# Side-chain substitutions in a minibinder against an HTH iclR-type domain-containing protein

The target, from Alphaproteobacteria: MFWRALEQLHHWERENLPGADTAVGNEVLVWLLKSKSRPRPLKDLYRSSRFSEPTIRNCLKEFATLGFASIVSNGHDMRSRFALATPKLEVTVAEYRQRFQQVAELARAEAATRPSTSLPPQNSDVPGG

The starting minibinder: MSELEKVKEELKGMSEEELMEVFFKARKGRNDIFFKGLLPLIGAGLKDEAFEKVKDYIKEIDPDISEEELEKKVEKLKKEAIKAIKEAIKEVKK

Modelled complex:
């Protein structure tokens, strides 16, 4: 059932997927996913984001504390910082994709079972429901 | 073509990774399970059925909701979901 699967995904996200509950967390997560095998300068995120640098930095610190991100200095320019996804984040996102796909498949299955004029649905009773 | 149909057409051209990114970004960190459920339902090409299923689920959670408040809540969720997906598509394709 679609809503039950969605509830299960929702519960799993809150326990396992960093930043799922905030707009800045969602943005940082997506940014890290694009950078996972190549460190990218944090300046690029700060400049492209609608969120303040301190807000983004606090979010990244939480990701790093939980083991989802690595924040490193460029050895050539110590003022520059980079971030990249850790293997833990990669595994977690792969699991999220699998679970999300299951929910999406249930959504498609419900589209394919559009309300036929199936057997009279007993609409002589209270339809409230 | 309605805004909903335009959004659905844009989603058809996206990869699975792009779709996941679009829907994740469209959430904007919201915990509202009704909103979160609308995103994959819209992506599956559902029209009225997506919104009817959301109504049914809201009534299951809040059985005392009036029909007027239910319609207002669903209409608000619909508008917010369409707007959020449109914005997310732009950001992902940026």
């Amino acid at each position: 059932m679609f809503w039950r699967a969605l509830e299960q995904l929702h519960h799993w996200e809150r326990e396992n997927l960093p930043g799922a509950d905030t707009a800045v967390g969602n943005e940082v997560l997506v940014w890290l996913l694009k950078s996972k095998s190549r460190p990218r300068p944090l300046k690029d995120l700060y400049r492209s984001s609608r969120f303040s640098e301190p807000t983004i930095r606090n979010c990244l610190k939480e990701f790093a504390t939980l083991g989802f991100a690595s924040i490193v200095s460029n050895g050539h320019d110590m003022r520059s910082r980079f971030a990249l996804a850790t293997p833990k984040l990669e595994v977690t996102v792969a699991e999220y994709r699998q679970r999300f796909q299951q929910v999406a498949e249930l959504a498609r299955a419900e589209a394919a079972t559009r309300p036929s004029t199936s057997l009279p649905p007993q609409n002589s009773d209270v339809p409230g429901g | 073509m309605s805004e909903l149909e335009k959004v659905k057409e844009e989603l058809k051209g996206m990869s699975e990774e792009e779709l996941m990114e679009v829907f994740f970004k469209a959430r904007k960190g919201r915990n509202d399970i009704f909103f979160k459920g609308l995103l994959p339902l819209i992506g599956a090409g559902l029209k009225d059925e997506a919104f009817e299923k959301v109504k049914d689920y809201i009534k299951e959670i809040d059985p005392d909701i009036s029909e007027e408040e239910l319609e207002k809540k669903v209409e608000k969720l619909k508008k917010e979901a369409i707007k959020a997906i449109k914005e997310a598509i732009k950001e992902v394709k940026k």

The site was mostly helical. The binder's second helix lay against target N26, L29, V30, Y96 and F100, while its third and fourth helices met target F2, W3, L6 and A107. Charged target residues, including E13, R97, R108 and E110, offered salt bridges.

All structures and binding effects were computed, not measured. Each mutant was made from, and compared with, the template, meaning the best design so far.

## I to T at position 33, E to Y at position 60

Binder I33, in helix 3, packed against target L6 and E7; E60, in helix 4, had no lasting contact. Together, the substitutions were predicted to be damaging. Y60 reached target W3, but T33 lost its hold and the binder shifted. Small, polar threonine may have covered L6 poorly.

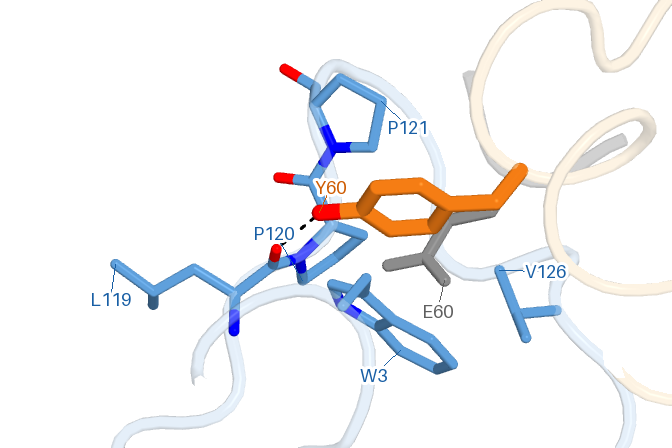
E to Y at position 60 near target W3, with the old binder overlaid on the new pose (old side chain gray, new orange, target residues blue). Throughout, dashed lines are the polar contacts of just the one model drawn; some don't hold up in repeat predictions, and the text doesn't count them.

## F to S at position 24, V to L at position 54

Binder F24, in helix 2, nestled among target L17, N26, L29 and Y96, and V54, in helix 4, touched W3. This mutant was predicted to be severely damaging, with no reliable placement on the target. Serine probably left a hydrophobic hollow empty, although leucine may have contributed.

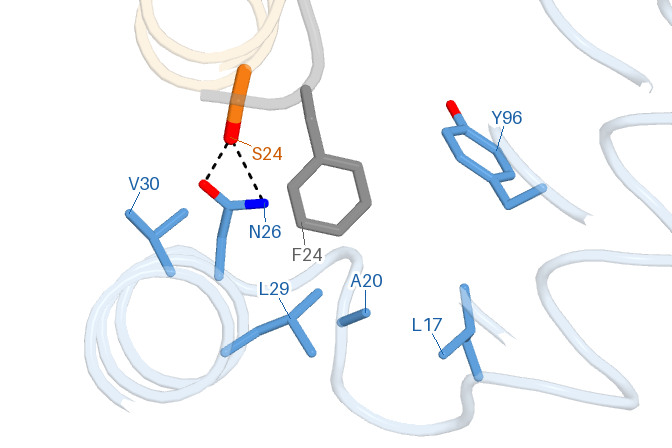
F to S at position 24, with target L17, N26, L29 and Y96.

## M to E at position 20, F to L at position 23

In helix 2, binder M20 lay against target Y96 and R97, and F23 against F100. The pair was predicted to be damaging. L23 still met F100, while E20 formed a salt bridge with R97 but left Y96. The new charge pair may not have repaid the lost nonpolar packing.

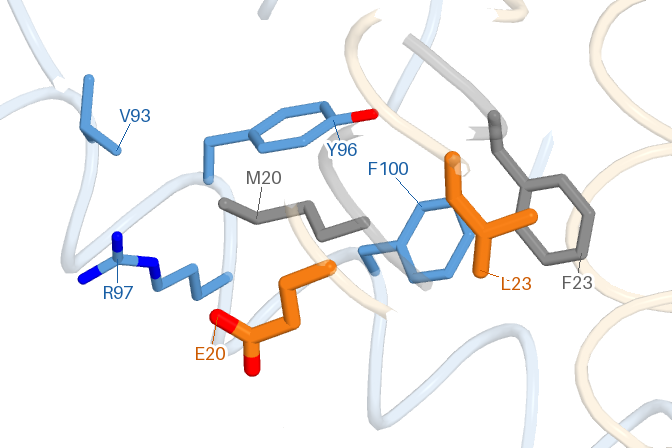
M to E at position 20 and F to L at position 23, with target Y96, R97 and F100.

## F to I at position 23, K to Y at position 53

Binder F23 touched target F100, and K53, in helix 4, formed a salt bridge with E110. Changing both was predicted to be damaging. I23 still reached F100, and Y53 packed against target F2 and R114 and hydrogen-bonded to E110. Losing either the aromatic pairing or lysine's charge could explain the result.

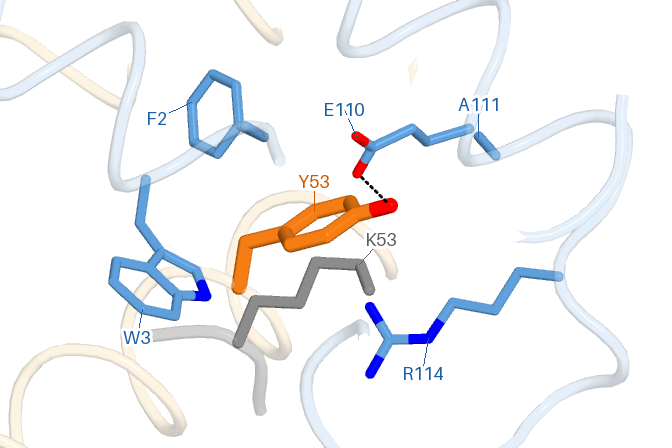
K to Y at position 53, with target F2, E110 and R114.

## L to F at position 41, Y to T at position 57

Binder L41, in helix 3, contacted target F2 and A107. Y57, in helix 4, packed against W3 and E7 and hydrogen-bonded to the latter. These substitutions were predicted to be severely damaging, and the binding mode became uncertain. Phenylalanine may have crowded its niche, or threonine may have uncovered W3.

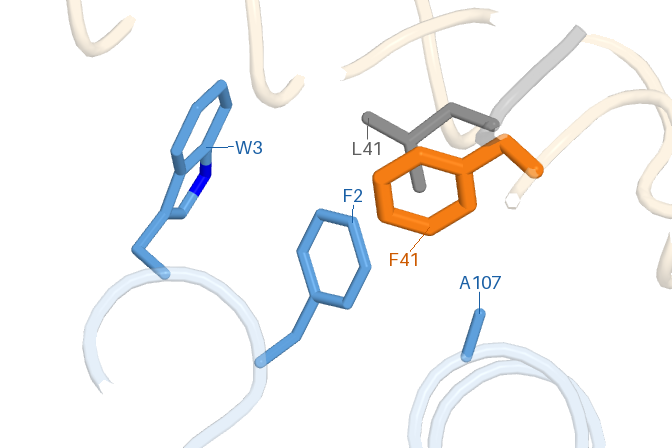
L to F at position 41, with target F2, W3 and A107.

## I to V at position 33

Binder I33 rested on target L6 and E7. Removing just one methyl group was predicted to be damaging. V33 touched target W3 instead, suggesting that isoleucine's length was needed to cover L6.

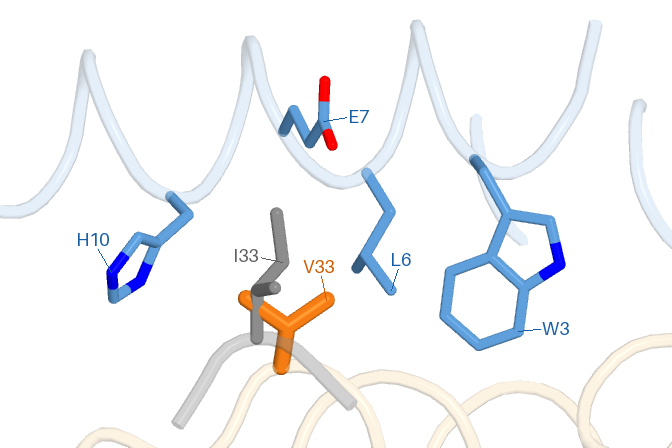
I to V at position 33, with target W3, L6 and E7.

## F to L at position 23

Binder F23 paired with the ring of target F100. On its own, leucine was predicted to be severely damaging, leaving no trustworthy model of the complex. A flat aromatic face probably suited F100 better. The contacts did not explain why the same substitution had cost less alongside binder E20.

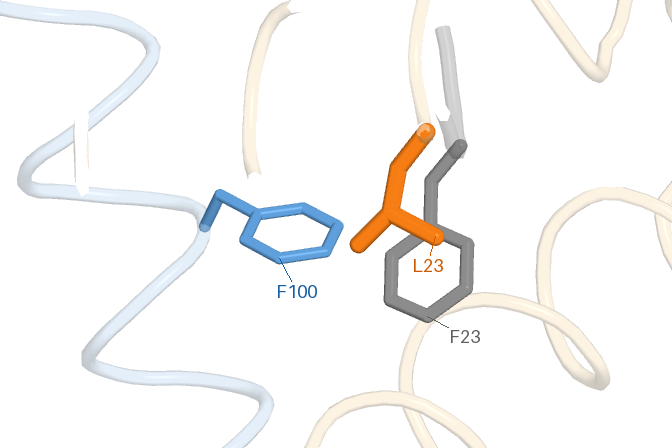
F to L at position 23, with target F100.

## L to A at position 41

Binder L41 spanned target F2 and A107. Shortening it was predicted to be damaging. A41 only grazed those residues, so leucine's bulk had probably filled the space between them.

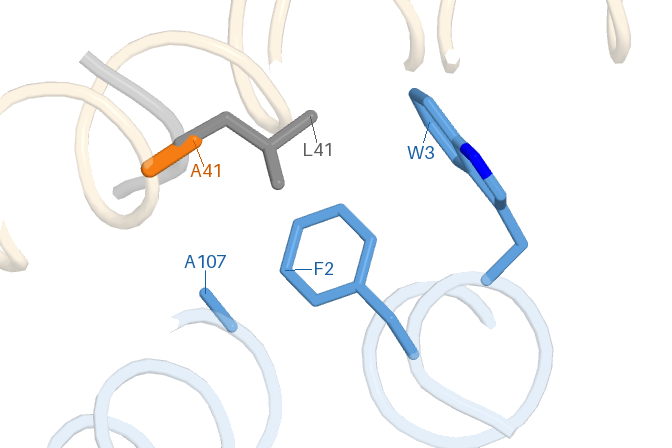
L to A at position 41, with target F2 and A107.

## K to L at position 36, A to I at position 44

In helix 3, binder K36 hydrogen-bonded to target H10 and formed a salt bridge with E13, while A44 sat against A107 and R108. The mutant was predicted to be damaging. L36 merely packed against H10, and I44 exchanged A107 for A104. Lost polar bonds or crowding at position 44 may have been responsible.

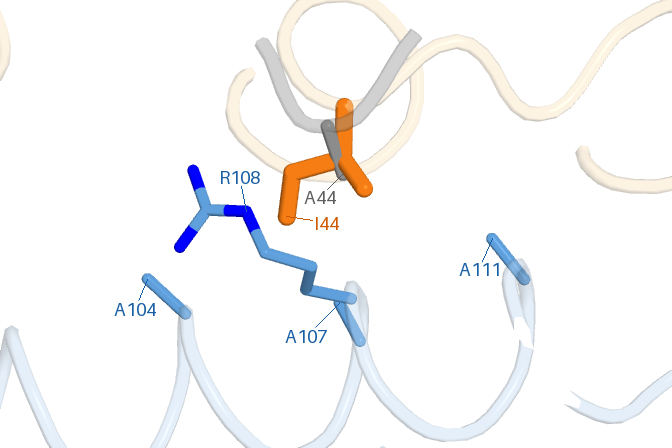
A to I at position 44, with target A104, A107 and R108.

## E to W at position 17, K to L at position 28

Binder E17, in helix 2, formed a salt bridge with target R97. The loop residue K28 made a backbone hydrogen bond with target A23. This combination was predicted to be severely damaging, and no dependable binding mode emerged. Removing the charge opposite R97 or disturbing the loop were both plausible causes.

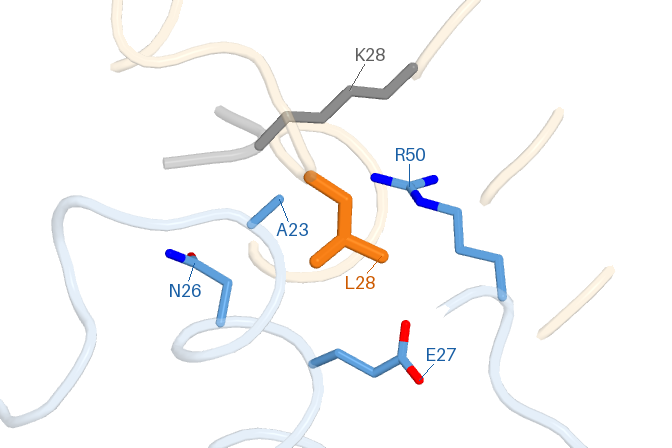
K to L at position 28, with target A23, N26 and E27.

## P to M at position 40

Binder P40, in helix 3, touched only target F2. Methionine was predicted to be advantageous, and this mutant became the template. M40 kept F2 and extended to target F100, V103 and A104. Its long, flexible side chain apparently filled hydrophobic space beyond proline's reach. Restoring a backbone NH may also have steadied the helix.

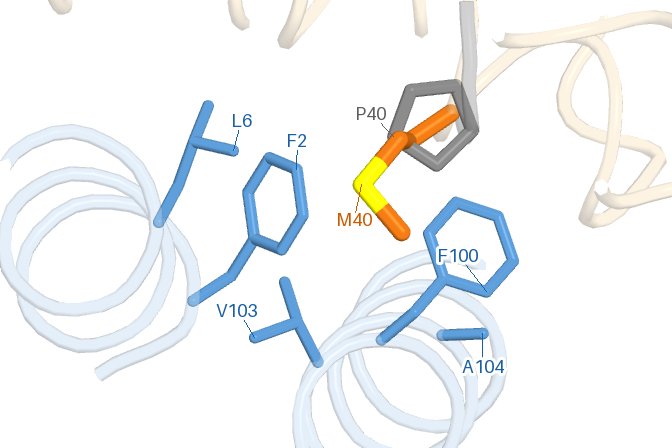
P to M at position 40, with target F2, F100, V103 and A104.

## K to W at position 28, Y to F at position 57

In the new template, binder K28 brushed target T22, A23 and N26, while Y57 packed against W3 and hydrogen-bonded to E7. The substitutions were predicted to be damaging. W28 reached target A23, R50 and F51, and F57 touched W3 and E7 without the hydrogen bond. Binder E17 also lost its salt bridge, so polar losses may have outweighed the added packing.

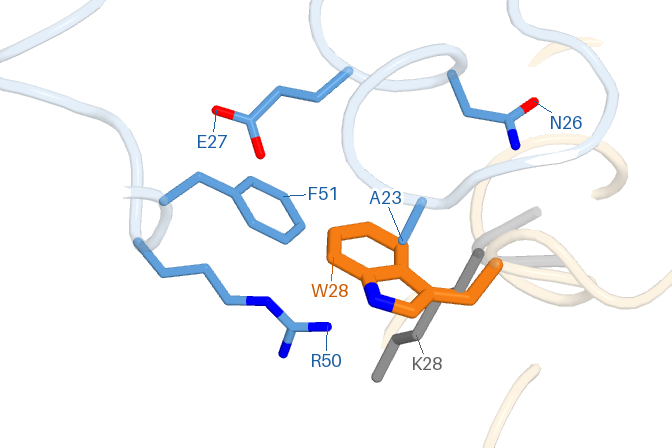
K to W at position 28, with target A23, R50 and F51.

## V to A at position 54

Binder V54 leaned on target W3. Alanine was predicted to be tolerated, but offered no clear gain and was not kept. A54 hardly reached W3, yet binder F34 now packed against that ring, perhaps compensating.

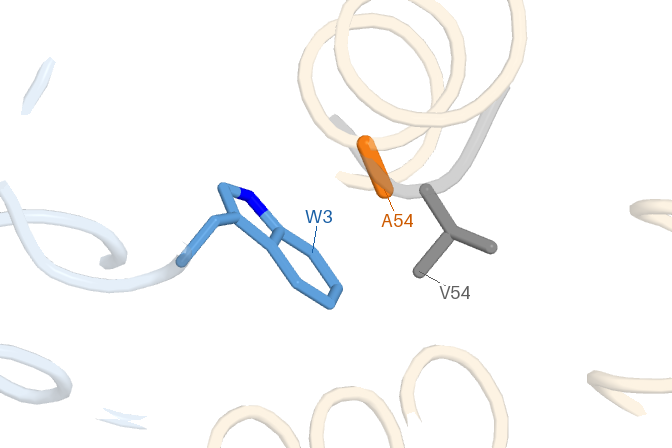
V to A at position 54, with target W3.

## G to T at position 29, I to H at position 33

The backbone of binder G29, in the loop before helix 3, hydrogen-bonded to target N26, and I33 covered L6, E7 and H10. The pair was predicted to be severely damaging. T29 made no lasting contact, and H33 kept E7 and H10 but left L6. The loop may have needed glycine's flexibility, and histidine probably suited L6 poorly.

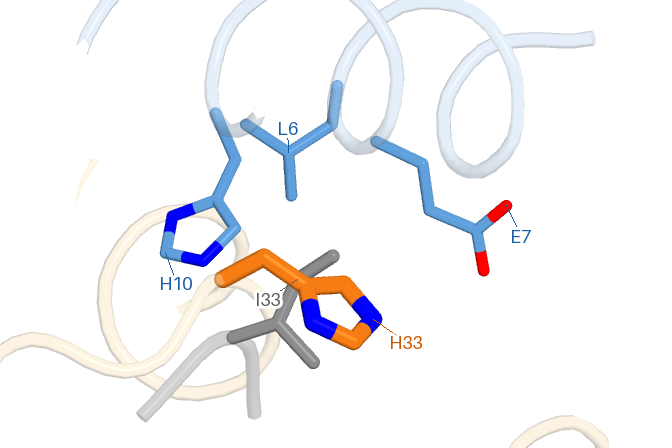
I to H at position 33, with target L6, E7 and H10.

## M to E at position 20, L to E at position 41

Binder M20 now touched target Y96, R97 and F100, and L41 touched F2, W3, A107 and E110. Introducing both glutamates was predicted to be severely damaging. E20 retained only R97, through packing and a salt bridge, and E41 retained only F2. Burying charge against these largely nonpolar surfaces was probably costly.

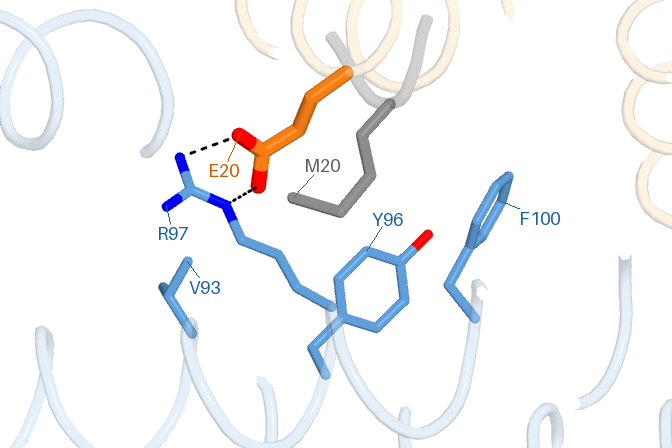
M to E at position 20, with target Y96, R97 and F100.

## E to K at position 21, K to L at position 25

In helix 2, binder E21 packed against target V30 and formed a salt bridge with K34, while K25 only skimmed V30. The mutant was predicted to be advantageous and became the template, retaining M40. K21 kept V30 but lost the salt bridge, and L25 packed against target E27 and V30. Better hydrophobic coverage of V30 was a likely reason, though neither substitution was tested alone.

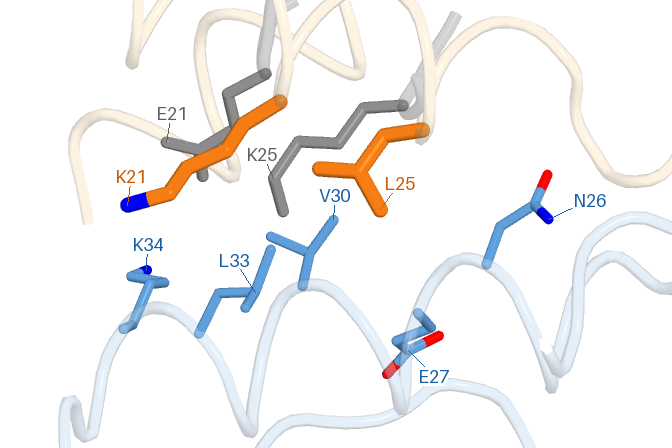
E to K at position 21 and K to L at position 25, with target E27, V30 and K34.

## L to N at position 25, K to R at position 53

Binder L25 covered target E27 and V30. K53 made a salt bridge with E110 and hydrogen bonds to its backbone and to T113. Replacing both was predicted to be damaging. N25 left V30 and only grazed N26 and E27, while R53 kept the salt bridge without the hydrogen bonds. Either loss could have mattered.

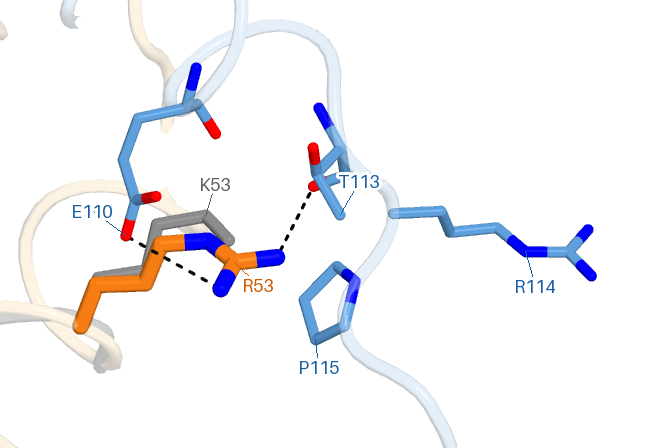
K to R at position 53, with target E110 and T113.

## R to V at position 27, K to R at position 36

Binder R27, in helix 2, and K36 both formed salt bridges with target E13. R27 also hydrogen-bonded to Y96, and K36 to H10. This mutant was predicted to be advantageous and became the template. V27 made only glancing contact with target N26, while R36 kept lysine's bonds and also packed against H10. Arginine's flat guanidinium group may have suited the histidine ring, or removing R27 may have eased crowding of positive charges around E13.

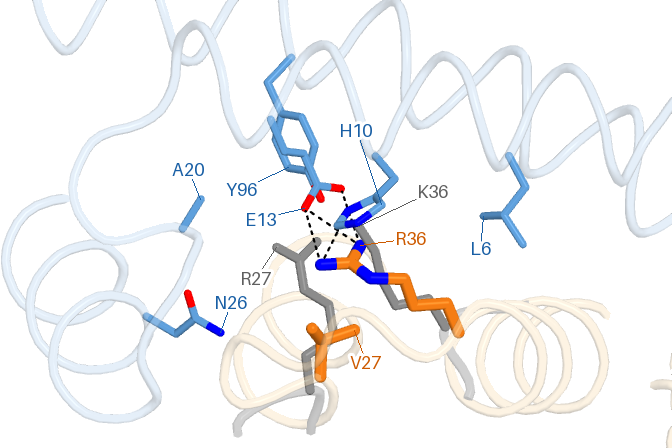
R to V at position 27 and K to R at position 36, with target H10, E13, N26 and Y96.

## The resulting design

The best design carried binder K21, L25, V27, R36 and M40. It was predicted to be strongly advantageous relative to the start, with a confidently modelled interface.

Its sequence: MSELEKVKEELKGMSEEELMKVFFLAVKGRNDIFFRGLLMLIGAGLKDEAFEKVKDYIKEIDPDISEEELEKKVEKLKKEAIKAIKEAIKEVKK

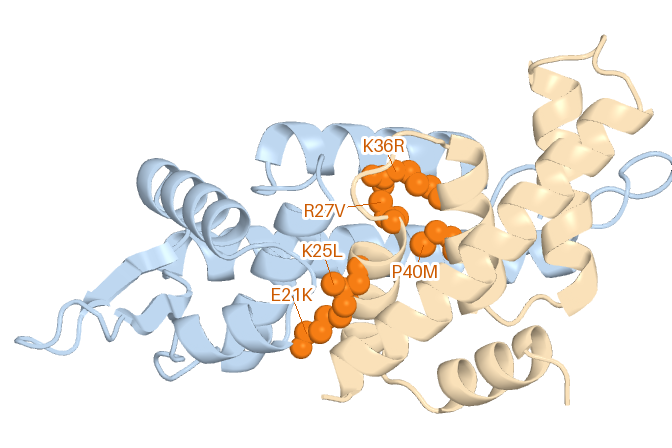
The final complex, with the target pale blue, the binder pale orange and the substituted side chains as orange spheres.

## What the predictions favor

The predictions favored broad hydrophobic coverage of this target. Single substitutions gave the clearest evidence: a long, flexible methionine at binder position 40 for target F2, F100, V103 and A104; an aromatic ring at 23 for F100; isoleucine at 33 for L6; and leucine at 41 for F2 and A107. Paired substitutions suggested keeping binder M20 and F24 around target Y96, and L25 against V30. Position 54 tolerated a smaller side chain.

Around this core, the favored design matched the target's charges. Binder R36 served target H10 and E13, K53 paired with E110, and E16 and E17 paired with R108 and R97.

The predictions argued against trimming positions 23, 33 and 41. With less certainty, they also disfavored charged or polar replacements at 20, 24, 25, 33 and 41, and bulkier residues at loop positions 28 and 29. Several mutants gained a salt bridge or an aromatic contact and still fared worse, so each new contact had to be weighed against what was given up.